Engineer: The target is a TonB family protein from Acinetobacter, possibly just one domain of it, and the binder is an antibody Fv.

Target sequence: QWSRSPRLTVSPKDLQGEARSVVVLIEAEEKGKITNVRVTRSSGIPSLDDKVVRAVRSAKVKPYMENGVAYPSIAEQPCEVTP

Starting design: VH: EVQLQESGPSLVKPSQTLSLTCSVTGDKRRLLEYSWIRKFPGNKLEYMGYIIPKNRKYYHPSLKSRISITRDTSKNQHYLQLSSVTTEDTATYYCANLLLNYWGEGTLVTVSA VL: DIVLTQSPATLSVTPGDSVSLSCRASQSYTLQVHWYQQKSHESPRLLIKYTKQRESGIPSRFSGSGSGTDFTLSINSVETEDFGMYFCQQFFYLPYTFGGGTKLEIK

A model of the two together, with the target as the first chain:
């Protein structure tokens, strides 16, 4: 799914001592470049949501292929962040 | 080249269900994600909800008890149903893709006794 | 809900004037806005996506800027075809929301 995985640095303060999750909606163009990231379920911590979105935005996905043809893609991606 | 067209009745009575169809033609990119938006008298736009691949859906919280968005991929059609309508549901209804760069022409639906 | 407040509500100008339309968001994180034009009896047309990216086919006199809570659509040297309604929209947090619009009209 990822051709370049998200890189996220999170401090224990960012998590307020608990595991958190964010669900994002990822849009990518034919070559796997991510063109948009939106939050569909917030972690409850806006600054963490922002860090997750930035990390995902800098990543790449494997192109979606159908019969040898690449297409733009859109998918939900759960992101778990633990201390 | 991608064309979206709304169809359905232009007049609906209060308490009935508003049902609209969005038909897509000319789409070599195979749009699989659709949004419904409505524009009230007075130029207020409301994002109603979307459907994306694997039948994942989102509905605006104020509508979630009354709205259904579905699709038939074999027909390249998406559907909006809004139950228990009132005159406050009078609006121009648009279908669009998720990025909102392709919009249908819009269809005015009037809710009136 | 993120509220988008557009100002002014109406902007009366002469062709050739340069103008700026404001969109202010009630909350600020990685927020990106899109700008749409809607002329009478037409569907909205996407002008600017992701705050600054001009959509294909949109004249270069249109540009977008901003960050945080403050976003601007600029039209350099307004042409007669530019009169109509302009809306900003956010796509970051559900529910997605539109601004109330700015009407650009001829003076």
């Amino acid at each position: 799914q990822w051709s370049r995985s998200p890189r996220l640095t999170v401090s224990p303060k960012d998590l307020q001592g608990e595991a958190r999750s964010v669900v994002v909606l990822i849009e990518a163009e034919e070559k796997g470049k991510i063109t948009n990231v939106r939050v569909t379920r917030s972690s409850g911590i806006p600054s963490l949501d922002d860090k997750v979105v930035r990390a995902v935005r800098s990543a790449k996905v494997k192109p979606y292929m159908e019969n040898g043809v690449a297409y733009p893609s859109i998918a939900e991606q759960p992101c778990e962040v633990t201390p | 080249e991608v064309q979206l067209q709304e169809s359905g009745p232009s007049l609906v009575k209060p308490s009935q269900t508003l049902s609209l169809t969005c038909s897509v033609t000319g789409d070599k990119r195979r749009l699989l994600e659709y949004s419904w938006i409505r524009k009230f008298p007075g130029n207020k736009l409301e994002y109603m909800g979307y459907i994306i691949p694997k039948n994942r859906k989102y509905y605006h919280p104020s509508l979630k008890s009354r709205i259904s968005i579905t699709r038939d991929t074999s027909k390249n059609q998406h559907y909006l149903q809004l139950s228990s309508v009132t005159t406050e549901d009078t609006a121009t209804y648009y279908c669009a893709n998720l990025l909102l760069n392709y919009w249908g022409e819009g269809t005015l639906v009037t809710v009136s006794a | 809900d993120i509220v988008l407040t557009q100002s002014p509500a109406t902007l009366s100008v002469t062709p050739g004037d340069s103008v700026s339309l404001s969109c202010r968001a009630s909350q600020s994180y990685t927020l990106q806005v899109h700008w749409y034009q809607q002329k009478s009896h037409e569907s909205p047309r996407l002008l600017i996506k992701y705050t600054k990216q001009r959509e294909s086919g949109i004249p270069s006199r249109f540009s977008g800027s901003g960050s945080g809570t403050d976003f601007t659509l600029s039209i350099n040297s307004v042409e007669t075809e530019d009169f109509g309604m302009y809306f900003c929209q956010q796509f970051f947090y559900l529910p997605y929301t539109f601004g109330g619009g700015t009407k650009l009209e001829i003076k």

Where is the site?

Analyst: It covers strand residues such as E27, R38, V39 and I74, helix residues P46, D49, D50 and V53, and nearby loops. Target residues have no prefix, while H: and L: mark the binder's heavy and light chains, each numbered sequentially. All structures and binding effects here are computed estimates that only experiments could confirm.

Engineer: Does L to E at position L:94, together with Y to H at position L:96, damage the interface?

Analyst: Yes, predicted binding suffers. In the baseline, the best design so far, L:L94 rests against T40 and L:Y96 against R38. The variant has no reliable pose, and neither edit can be blamed alone. The start remains the baseline.

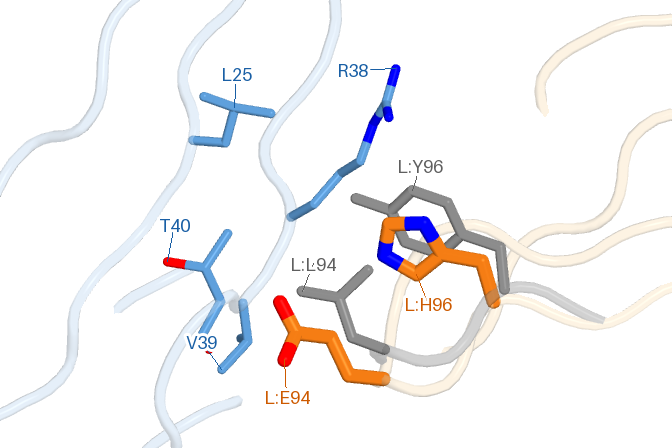
The edits at L:94 and L:96, laid onto the earlier pose near R38 and T40, with old side chains gray, new ones orange and target residues blue. Dashes in these pictures mark polar contacts in a single prediction; the discussion ignores those that don't recur across predictions.

Engineer: True or false: Y to K at position L:29 changes binding very little.

Analyst: False; predicted binding deteriorates, so the edit is dropped. L:Y29, in the first light-chain loop, lies against P46. The lysine design cannot be placed with confidence, but aromatic rings stack well on proline, and a flexible, charged chain is probably a poor substitute.

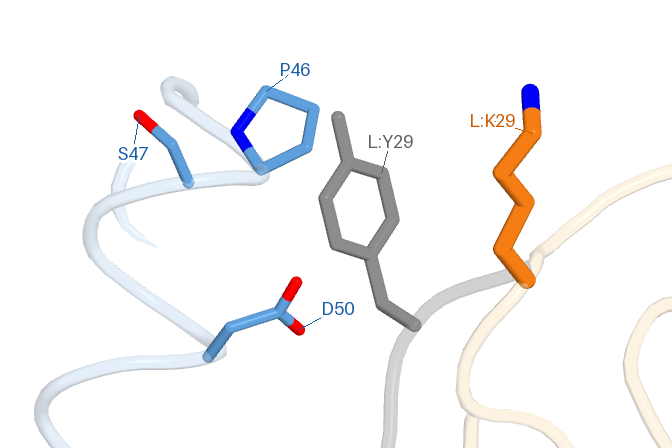
Y to K at position L:29, with target P46, S47 and D50.

Engineer: Should I expect L to Y at position H:98, plus Y to Q at position L:96, to leave binding intact or change it?

Analyst: Change it, much for the worse in the prediction, and the baseline stays. H:L98, in the third heavy-chain loop, makes a nonpolar contact with I74, and L:Y96 leans on R38. No dependable pose emerges. Crowding at H:98 or losing the ring at L:96 could each be responsible.

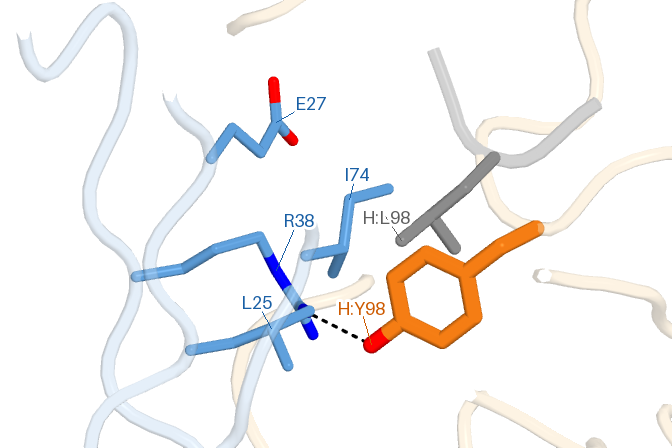
L to Y at position H:98, with target L25, E27, R38 and I74.

Engineer: Should I expect F to D at position L:91 to boost binding?

Analyst: Yes, a boost is predicted. The phenylalanine, in the third light-chain loop, only presses against R38. Aspartate keeps that contact and adds a salt bridge, so pairing with the arginine's positive charge probably explains the gain. This design becomes the baseline.

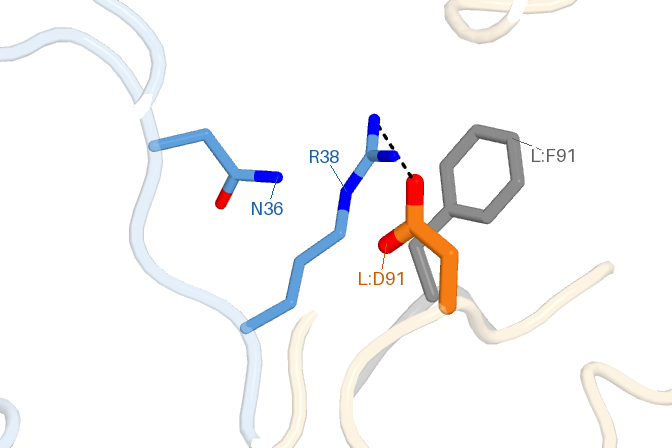
F to D at position L:91, with target N36 and R38.

Engineer: Does Y to R at position L:29 harm the interface?

Analyst: Yes, predicted binding suffers badly, and the tyrosine stays. In this baseline it covers P46, S47 and D50, whereas the arginine design has no trustworthy pose. Even with acidic D50 nearby, a positive charge seems unable to replace the ring.

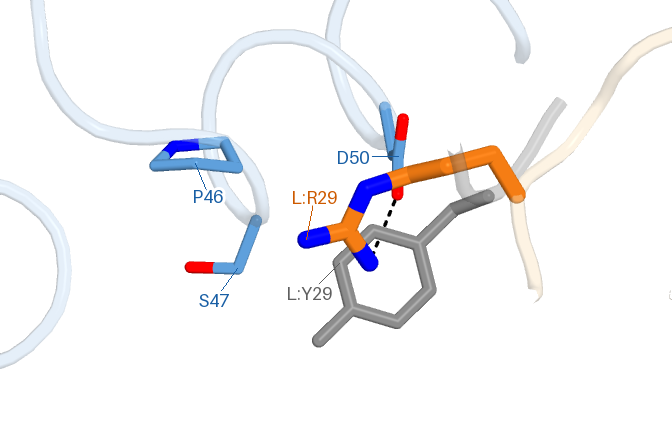
Y to R at position L:29, with target P46, S47 and D50.

Engineer: True or false: T to N at position L:30 makes little difference to binding.

Analyst: False; predicted binding improves, making this the baseline. Both residues touch D50 and hydrogen-bond to it. Elsewhere, L:Y96 gains a hydrogen bond to R38 and L:Y29 loses contact with D50. The contacts at L:30 itself don't explain the gain.

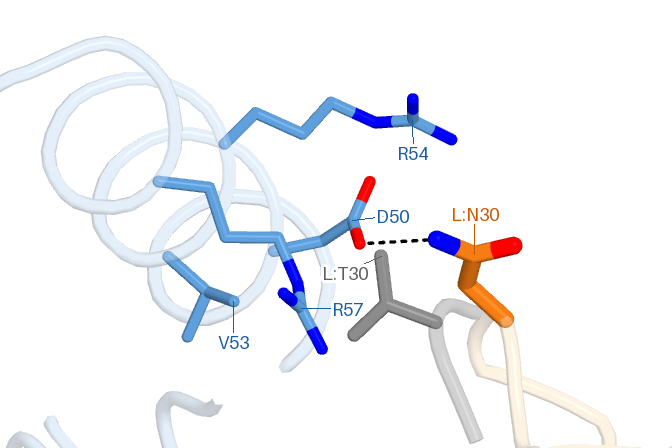
T to N at position L:30, with target D50, V53, R54 and R57.

Engineer: Would I to S at position H:52 preserve binding or change it?

Analyst: Change it, with a steep predicted decline, so isoleucine stays. H:I52, in the second heavy-chain loop, only grazes L25, I74 and E76, yet with serine the pose becomes uncertain. Such light contacts hardly account for that. Perhaps its nonpolar bulk shields this patch or supports the loop.

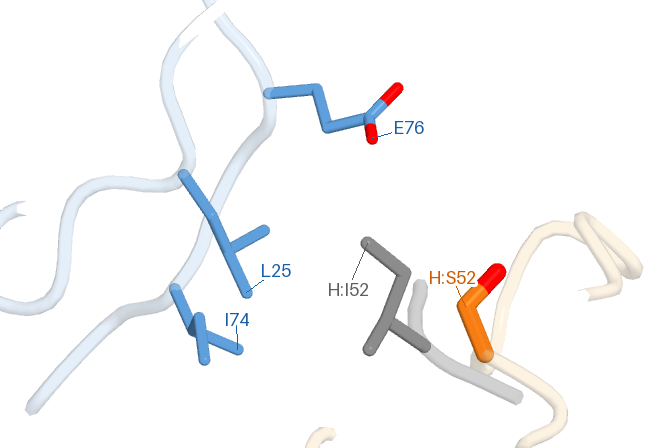
I to S at position H:52, with target L25, I74 and E76.

Engineer: Should I expect a boost from Y to Q at position L:29 with F to N at position L:92?

Analyst: No, expect a large decline in computed binding; both are dropped. Glutamine just brushes P46. L:N92 keeps the backbone-to-backbone hydrogen bond with V39 and adds bonds to N36 and the V37 backbone, but gives up the phenylalanine's packing on V39 and V53. The pose shifts, breaking the H:R30 salt bridge to E66 and the L:Y93 hydrogen bond to D49. The new polar contacts apparently cannot offset these losses, though the edits' shares are unclear.

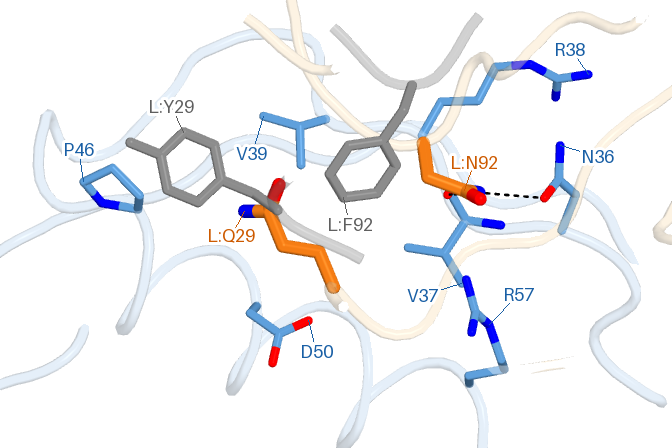
F to N at position L:92 and Y to Q at position L:29, with target residues including N36, V37, V39 and P46.

Engineer: Does L to H at position H:99, combined with F to Y at position L:92, damage the interface?

Analyst: No, it likely benefits binding, and both edits enter the baseline. Leucine merely sits against E27, while histidine also hydrogen-bonds to it, a natural match for an acidic side chain. L:Y92 retains the V39 backbone bond and the packing on V39 and V53, and adds a hydrogen bond to D50. This design alone cannot divide the credit.

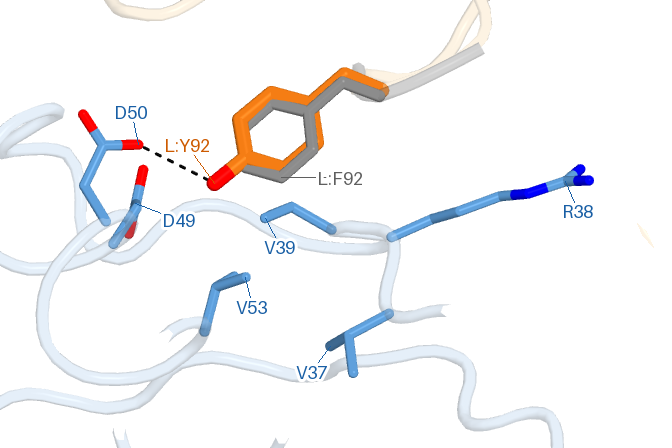
F to Y at position L:92, with target residues including V39, D50 and V53.

Engineer: True or false: N to M at position L:30 barely alters binding.

Analyst: True, as predicted, so the baseline keeps asparagine. By now L:N30 only skims D50. Methionine lies against D50 and R54, while H:R30 loses a hydrogen bond to Y71. A polar side chain does not appear essential here.

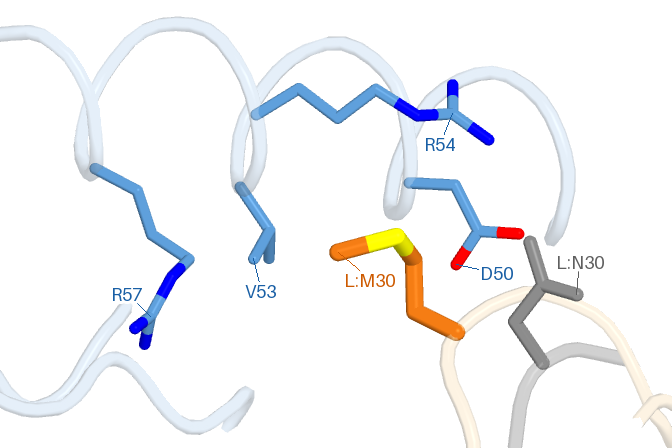
N to M at position L:30, with target D50, V53, R54 and R57.

Engineer: Should I expect L to H at position L:94 to leave binding intact or change it?

Analyst: Change it, for the worse in the model, so leucine stays. Both side chains contact T40, and the bond from H:R30 to Y71 disappears. That bond also went in the previous design without apparent cost, so it explains little. Leucine may simply fit the threonine's methyl group better than a polar ring does.

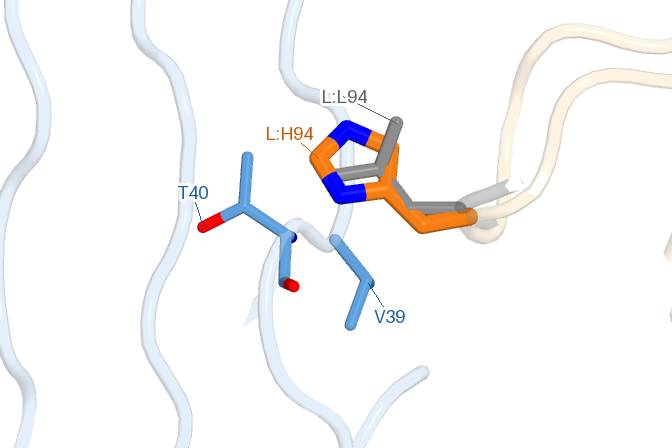
L to H at position L:94, with target V39 and T40.

Engineer: Should I expect Y to L at position L:93 to strengthen binding?

Analyst: No, expect about the same predicted binding, and the baseline stands. L:Y93 touches V39, S42 and D49 and hydrogen-bonds to D49; leucine keeps only V39. The bonds from L:Y96 to R38 and H:R30 to Y71 also go. However, L:Y29 picks up a hydrogen bond to D49, and L:N30 gains a backbone hydrogen bond with D50, which may compensate.

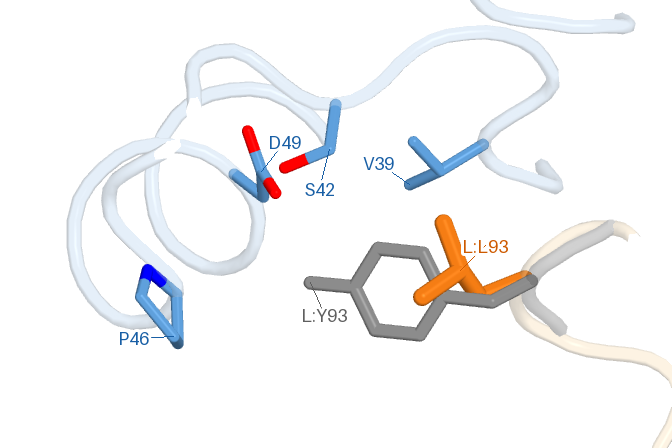
Y to L at position L:93, with target V39, S42, P46 and D49.

Engineer: Does Y to W at position L:29 hurt the interface?

Analyst: No, binding likely holds, though without a gain the tyrosine stays. Tryptophan rests on P46 just as tyrosine does. Set beside the lysine, arginine and glutamine designs, this suggests that an aromatic face is what matters.

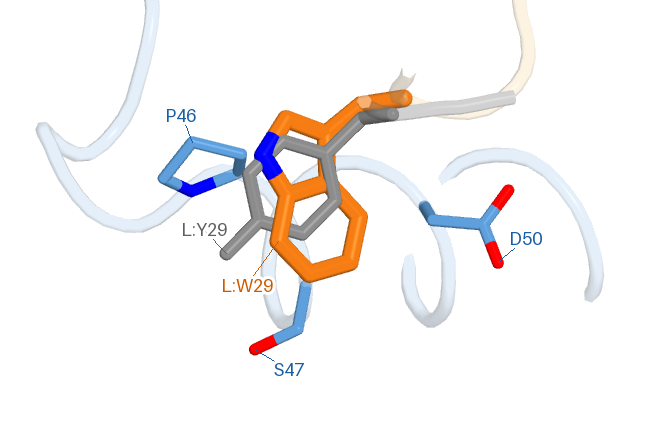
Y to W at position L:29, with target P46, S47 and D50.

Engineer: True or false: Y to F at position L:92 changes binding very little.

Analyst: True in the prediction, and the baseline retains tyrosine. Phenylalanine keeps the V39 backbone bond and both valine contacts, and also touches R38. The hydrogen bond to D50 goes, as does the H:R30 salt bridge to E66. Since the hydroxyl seems dispensable, H:H99 probably supplied most of the earlier paired gain.

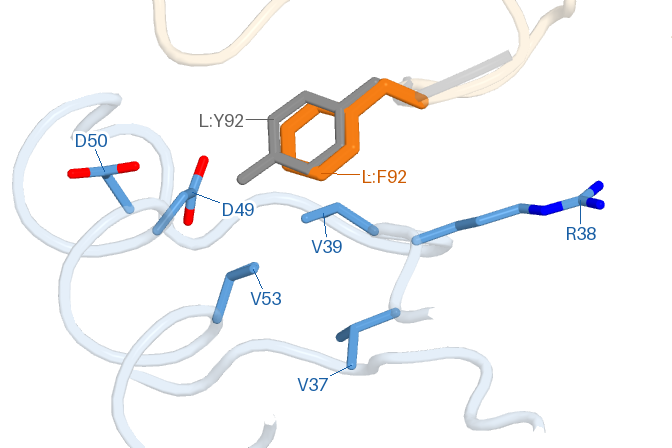
Y to F at position L:92, with target residues including R38, V39, D50 and V53.

Engineer: Would R to T at position H:56 leave binding intact or change it?

Analyst: Leave it intact, by prediction, so the edit is not adopted. H:R56 forms a salt bridge with E76 in the starting design but scarcely reaches it in this baseline, so there is probably little to lose. Threonine nestles against E76, H:R29 gains a salt bridge to E30, and H:R30 loses its bond to Y71.

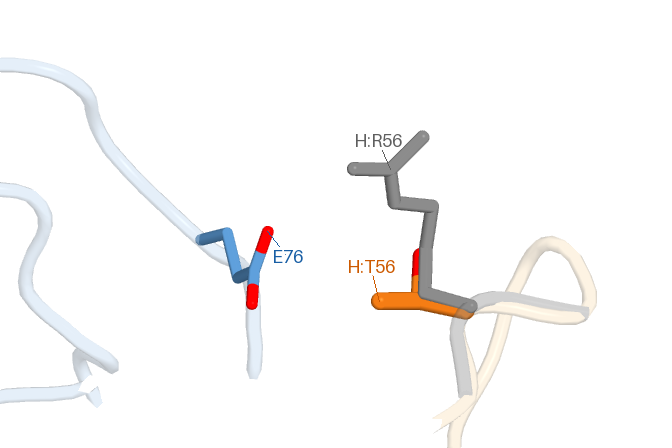
R to T at position H:56, with target E76.

Engineer: Which design is best overall?

Analyst: The one carrying L:D91, L:N30, L:Y92 and H:H99. It has a confidently modelled interface and is predicted to bind far better than the start.

Final design: VH: EVQLQESGPSLVKPSQTLSLTCSVTGDKRRLLEYSWIRKFPGNKLEYMGYIIPKNRKYYHPSLKSRISITRDTSKNQHYLQLSSVTTEDTATYYCANLHLNYWGEGTLVTVSA VL: DIVLTQSPATLSVTPGDSVSLSCRASQSYNLQVHWYQQKSHESPRLLIKYTKQRESGIPSRFSGSGSGTDFTLSINSVETEDFGMYFCQQDYYLPYTFGGGTKLEIK

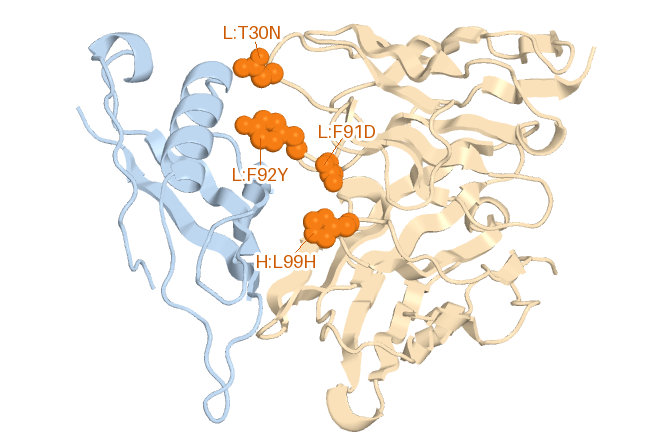
The whole final complex, with the target pale blue, the binder pale orange and side chains that differ from the start as orange spheres.

Engineer: What does this target want from a binder?

Analyst: The predictions favor partners for its charged strand residues: aspartate at L:91 for R38 and histidine at H:99 for E27. They favor aromatic rings at L:29, against P46, and at L:92, which covers V39 and V53 while its backbone pairs with V39. Nonpolar side chains are preferred at H:52, near I74, and L:94, on T40. L:Y96 and H:L98, both contacting R38 in the final design, are safest kept, although they changed only in paired edits.

There is more latitude at L:93, H:56 and L:30, where asparagine or methionine serves. The predictions argue against positive charges at L:29, serine at H:52, histidine at L:94, and trading both aromatic rings at L:29 and L:92 for polar side chains, even when new hydrogen bonds form.